Side-chain substitutions in a minibinder against a PIN domain protein

The target is a PIN domain-containing protein from Pseudomonadota. Its site is built from helices and loops, and sets a patch of hydrophobic and aromatic side chains beside a polar region rich in aspartate.

Target sequence: MNEGPRLIVLDTNVVLDILHFDEALTRPLRTALETGILHGAVSEATFGEWTRVLTYPVFRLSPAHQAERSATYRAWCDFFTPPAVTGVARCRDRDDQKFLDLAAGLSIPLVSKDRAVLKLRRRRHPQPLIFSPLDACAWLAGGS

The starting binder is a minibinder of 77 residues: MEGILRLRSEREALRYIRGDPAFVRVLRRRIREVGFDAGLQEAQDAASLQYIRRGISFSRHDFALRIVREVAERIVQ

The binder meets the site with its fourth helix, its fifth helix and the loop between them. Each candidate below is made from the best design so far, called the template, and is compared with it. All structures and binding outcomes here are computed predictions, with nothing measured at the bench.

The first candidate changes Leu49 to Tyr, and this variant is predicted to lose affinity. In the template, Leu49 lies in the fourth helix against the target's Val58, a simple meeting of aliphatic side chains. The tyrosine variant cannot be placed reliably on the target, so its contacts are unknown. A rigid ring with a polar tip may suit this spot less well than leucine does.

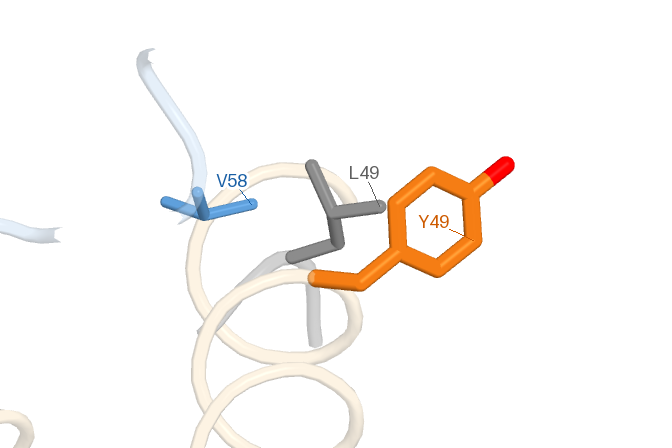
Binder Leu49 to Tyr beside target Val58, with the old side chain in gray, the new one in orange and target residues in blue. In every panel, a dashed line is a polar contact in that particular model; the discussion ignores those that don't recur across predictions.

As far as predicted binding goes, Ile52 to Gly is severely detrimental. Ile52, also in the fourth helix, rests against the target's Phe21 and Phe59, and without it no dependable binding arrangement emerges. Glycine offers those rings no side chain and tends to destabilize helices, either of which could account for the loss.

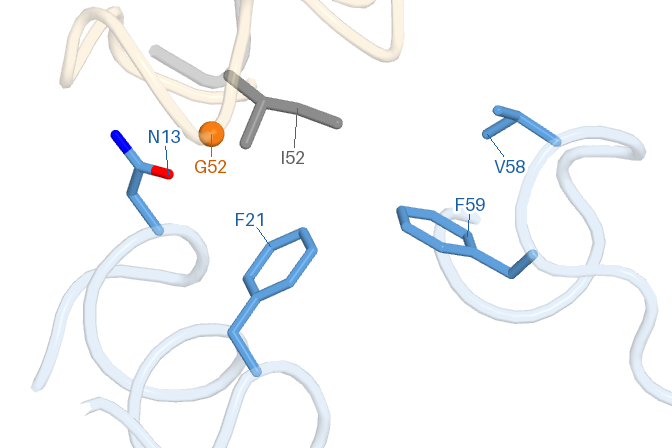
Binder Ile52 to Gly, with target Asn13, Phe21, Val58 and Phe59.

With Ser48 changed to Met, the modelled hold on the target is neither firmer nor looser. The serine touches the target's Val58 from the fourth helix, and the longer methionine keeps that contact while also reaching the target's Tyr56. An added contact need not bring a gain, and the template keeps its serine.

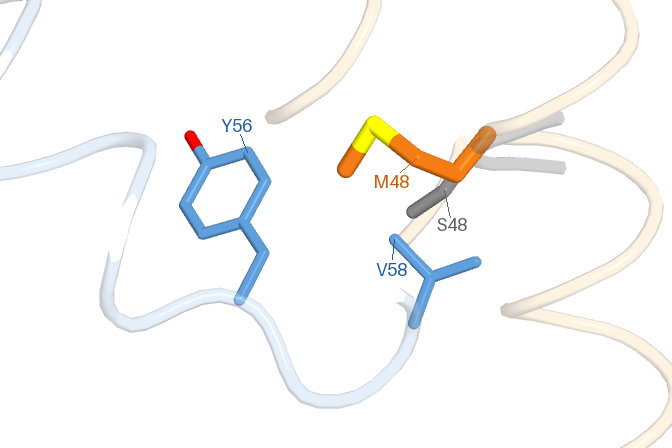
Binder Ser48 to Met, with target Tyr56 and Val58.

Combining Ser57 to Val, Phe58 to Val and Asp62 to Phe is predicted to make the binder bind much worse. In the template, the loop residue Ser57 hydrogen-bonds to the target's Asp93. In the fifth helix, Phe58 nestles among the target's Thr12, Asn13, Leu16, Glu49, Val53 and Tyr56, while Asp62 forms a salt bridge with the target's Arg52 and a hydrogen bond with its Tyr56. The variant's position is uncertain. Valine probably underfills the space left by the ring, but the other substitutions remove polar groups and may share the blame.

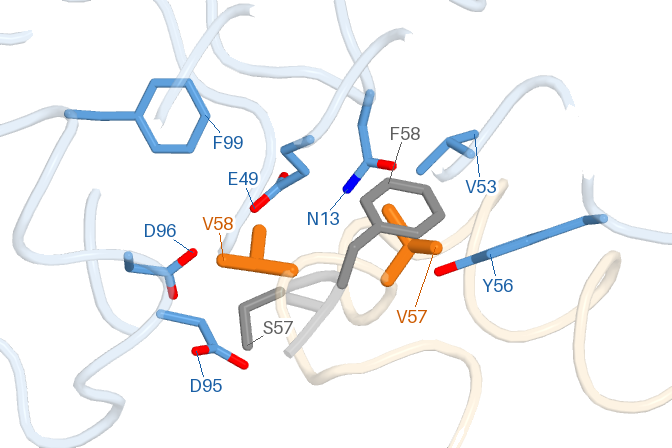
Binder Phe58 to Val and Ser57 to Val, with target Asn13, Glu49, Val53, Tyr56, Asp95, Asp96 and Phe99.

With Ile52 changed to Leu, the binder is expected to bind worse. The isoleucine's contacts with the target's Phe21 and Phe59 give way to a complex too uncertain to interpret. Leucine has the same size and similar hydrophobicity, but branches one carbon farther from the backbone, which suggests that this position is sensitive to shape.

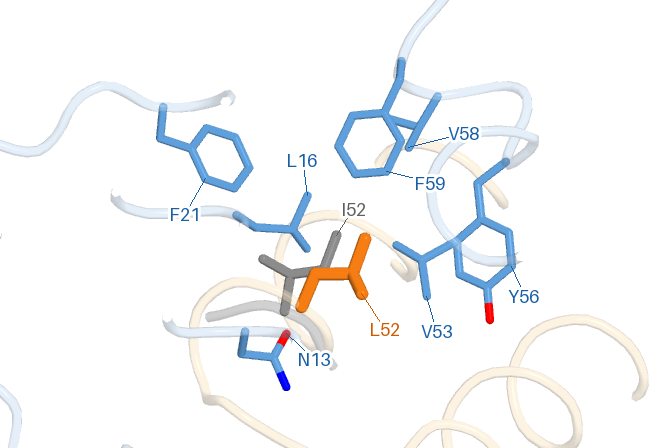
Binder Ile52 to Leu, with target Asn13, Leu16, Phe21, Val53, Tyr56, Val58 and Phe59.

The variant carrying Ser48 to Ala, Arg60 to Glu and Asp62 to Val loses a great deal of predicted affinity. The binder's Arg60, in the fifth helix, normally forms a salt bridge with the target's Asp93, and glutamate would put like charges together there. Valine also gives up the polar bonds of Asp62, and alanine trims the side chain next to the target's Val58. Repulsion is a reasonable suspect, although the variant has no trustworthy placement and the substitutions are not separated.

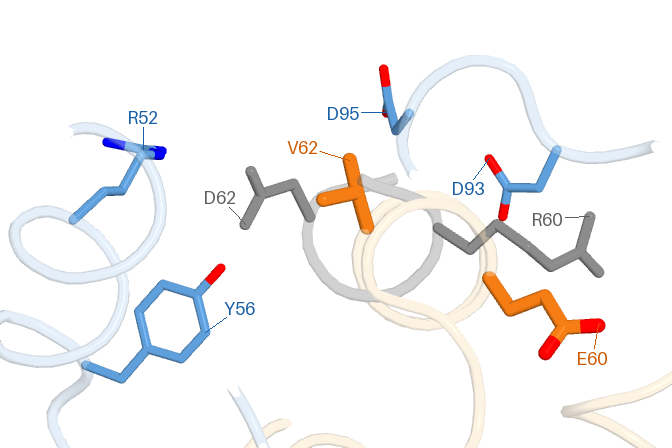
Binder Arg60 to Glu and Asp62 to Val, with target Arg52, Tyr56, Asp93 and Asp95.

Taken together, Asp45 to Phe, Ile52 to Asn and Phe58 to Gln are highly detrimental to computed binding. Asp45, in the fourth helix, touches the target's Val58 and forms a salt bridge with the target's Arg60. This candidate removes that charge and turns both Ile52 and Phe58 into polar amides, which are poor partners for hydrophobic surfaces. No clear binding mode remains, and any of these substitutions could contribute.

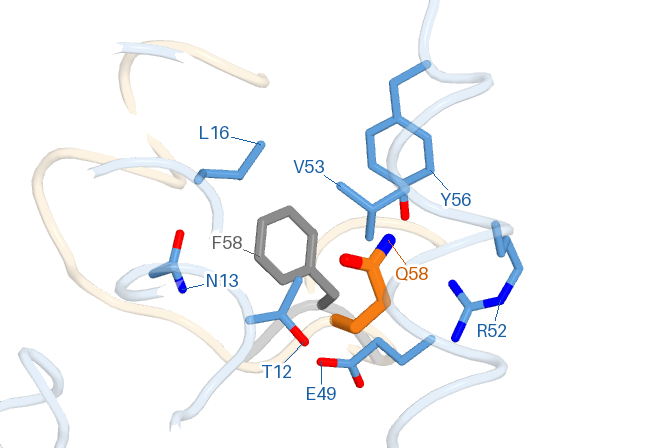
Binder Phe58 to Gln, laid onto the template's pose, with target Thr12, Asn13, Leu16, Glu49, Arg52, Val53 and Tyr56.

The next candidate pairs Asp45 to Phe and Ile52 to Asn with Phe58 to Ser, and its predicted hold is looser than the template's. It gives up the same salt bridge and hydrophobic side chains, and its placement is also unresolved. The loss is smaller than with glutamine at position 58, the only difference between these candidates, but the contacts do not explain why.

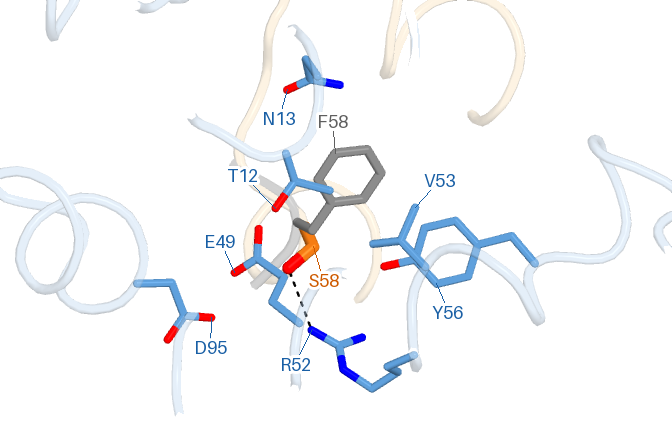
Binder Phe58 to Ser, with target Thr12, Asn13, Glu49, Arg52, Val53, Tyr56 and Asp95.

Introducing Asp45 to Trp, Gly55 to Trp and Arg60 to Asn makes the binder bind far worse in the prediction. Gly55 sits in the connecting loop, where it makes a backbone hydrogen bond to the target's Asn13, and a bulky indole could crowd that approach. The other substitutions remove the charges that pair with the target's Arg60 and Asp93. The modelled complex is unreliable, and no single cause can be picked out.

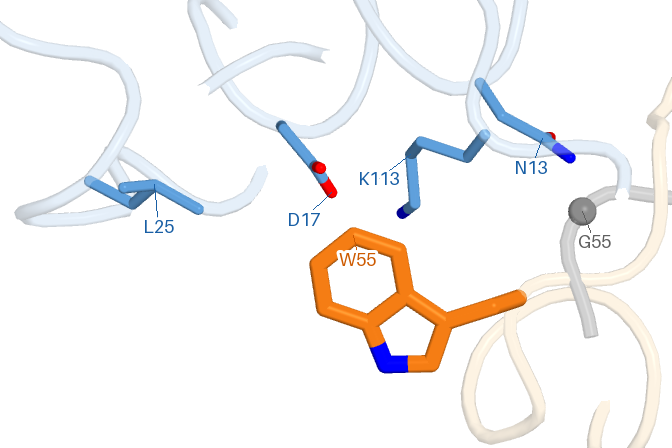
Binder Gly55 to Trp, with target Asn13, Asp17, Leu25 and Lys113.

With Ser48 to Glu, Ser57 to Ala and Asp62 to Val in place, the binder is expected to bind about the same. Glu48 still touches the target's Val58, Ala57 lies against the target's Asp93 without the serine's hydrogen bond, and Val62 has no lasting contact. Elsewhere, the binder's Arg53 gains a backbone hydrogen bond to the target's Lys113, while Ile56 loses its backbone bond to the target's Asn13 and His61 leaves the target's Tyr56. The polar bonds of Ser57 and Asp62 therefore seem dispensable, at least in this combination. The template stays as it is.

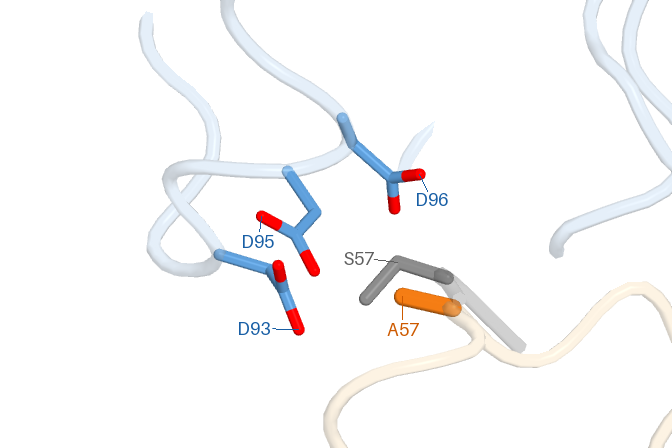
Binder Ser57 to Ala, with target Asp93, Asp95 and Asp96.

The Ile52 to Arg variant suffers a large drop in predicted affinity. A long, charged side chain replaces the compact one that meets the target's Phe21 and Phe59, and the binder no longer settles into a credible position. Together with the glycine and leucine results, this suggests that the spot favors both the hydrophobicity and the particular shape of isoleucine.

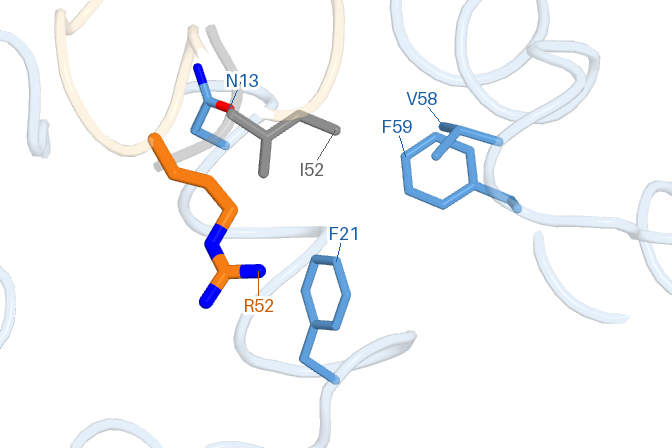
Binder Ile52 to Arg, laid onto the template's pose, with target Asn13, Phe21, Val58 and Phe59.

For modelled binding, the combination of Asp45 to Pro, Ser57 to Gly and Phe58 to Met is very detrimental. Proline removes the salt bridge to the target's Arg60 and can distort a helix, while glycine drops the hydrogen bond to the target's Asp93. Methionine is hydrophobic but lacks the flat ring of Phe58. With the variant's contacts undetermined, all of these remain possible causes.

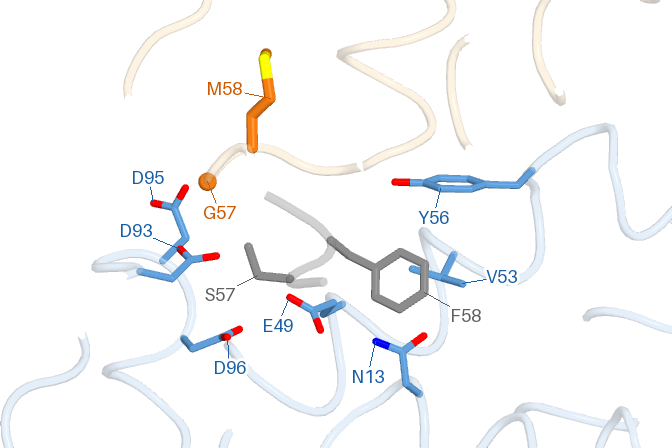
Binder Phe58 to Met and Ser57 to Gly, laid onto the template's pose, with target Asn13, Glu49, Val53, Tyr56, Asp93, Asp95 and Asp96.

With His61 changed to Leu, the predicted hold on the target is much firmer. Both side chains lie against the target's Tyr56 from the fifth helix. Leucine may cover that ring better than the more polar histidine, and it also favors helical structure. The backbone hydrogen bond between the binder's Arg53 and the target's Lys113 appears again, but it brought no net gain earlier and may not be the explanation. This candidate becomes the template, and Leu61 is carried forward.

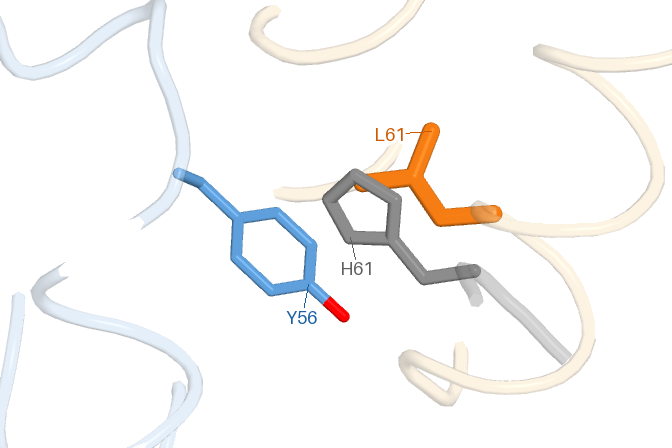
Binder His61 to Leu, with target Tyr56.

Changing Gly55 to Asn is predicted to make this template bind much worse. The glycine's backbone hydrogen bond to the target's Asn13 cannot be confirmed in the variant, whose placement is doubtful. Asparagine can often stand in for glycine in a turn, so the result hints that there is little room for a side chain here.

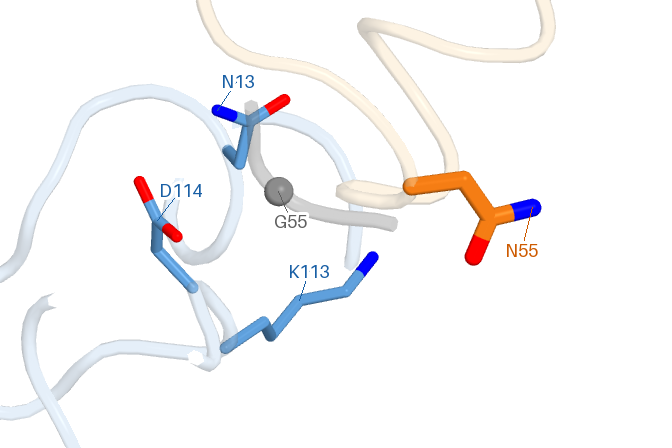
Binder Gly55 to Asn, laid onto the template's pose, with target Asn13, Lys113 and Asp114.

With Val26 changed to Asp, the binder is expected to bind much as before. This position is in the third helix, and neither residue makes sustained contact with the target, which probably explains why the new charge matters so little. The template keeps its valine.

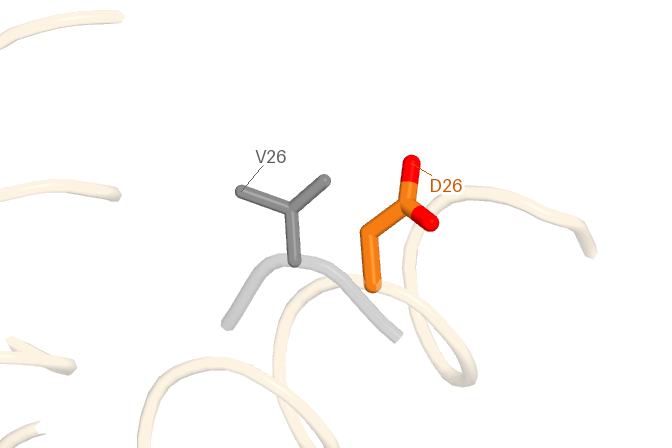
Binder Val26 to Asp, with no target residue close enough to be drawn.

The variant with Ala13 to Leu, Gln50 to Trp and Ile56 to Lys gains predicted affinity. Position 13, in the second helix, and position 50, in the fourth, have no steady contact with the target before or after. In the loop, Lys56 keeps the backbone hydrogen bond to the target's Asn13 and adds a salt bridge to the target's Asp114. The binder's Gln41 also comes to rest on the target's Pro57. The new charge pair is an appealing explanation, but lysine is not tested alone and the other substitutions could act indirectly. All three pass into the new template.

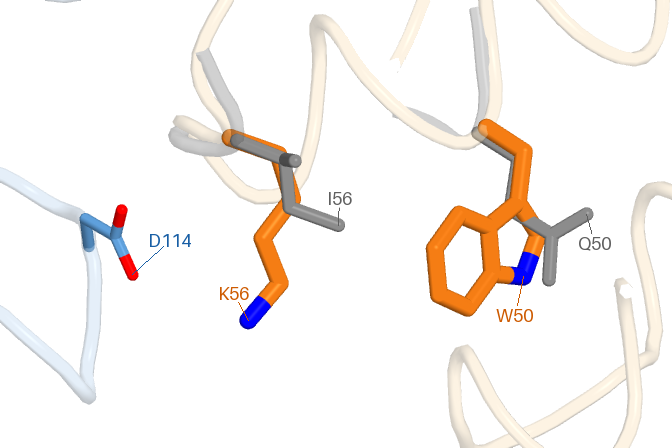
Binder Ile56 to Lys and Gln50 to Trp, with target Asp114.

In the prediction, Gly55 to Thr is strongly detrimental to binding. The backbone hydrogen bond to the target's Asn13 is lost, and threonine only grazes the target's Asn13, Asp93 and Asp114. As with asparagine, the added side chain may keep the loop from lying close to the target. The template retains Gly55.

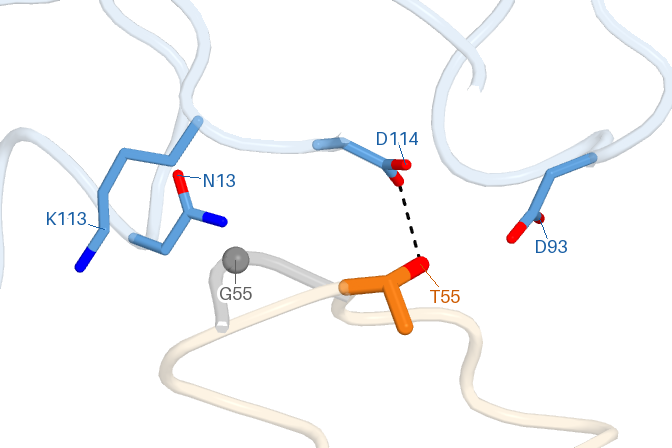
Binder Gly55 to Thr, with target Asn13, Asp93, Lys113 and Asp114.

The best design overall carries Ala13 to Leu, Gln50 to Trp, Ile56 to Lys and His61 to Leu. It is predicted to bind far better than the starting binder, and its interface is modelled with confidence.

Final sequence: MEGILRLRSERELLRYIRGDPAFVRVLRRRIREVGFDAGLQEAQDAASLWYIRRGKSFSRLDFALRIVREVAERIVQ

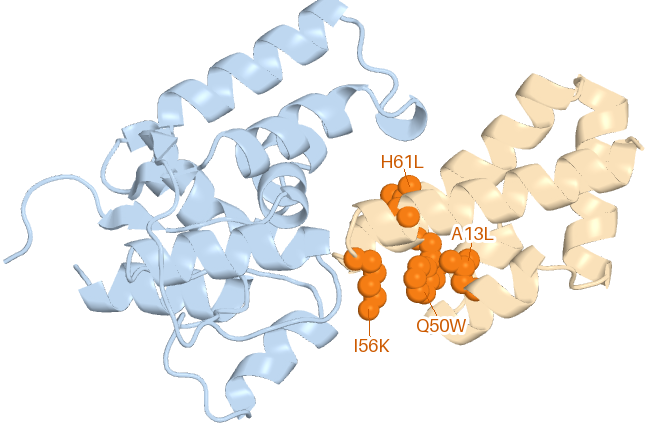
The whole final complex, with the target in pale blue, the binder in pale orange and the side chains that differ from the start as orange spheres.

Against this target, the predictions favor well-fitted hydrophobic side chains on the binder's fourth and fifth helices: Leu49 on the target's Val58, Ile52 on its Phe21 and Phe59, and Leu61 on its Tyr56. Leu61 is the one substitution shown to help by itself. Phe58 makes the broadest contact, and every candidate lacking it fares worse, although it is never changed alone. The same caveat applies to Asp45, which pairs with the target's Arg60.

In the loop, the predictions favor glycine at position 55, backbone hydrogen bonds to the target's Asn13 and, more tentatively, lysine at position 56 facing the target's Asp114. Positions 26 and 48 appear tolerant, as do 57 and 62 in one combination. What the predictions disfavor is a side chain at position 55, tyrosine at 49, and every replacement tried for Ile52, even leucine. An acidic residue at binder position 60, near the target's Asp93, is probably also best avoided.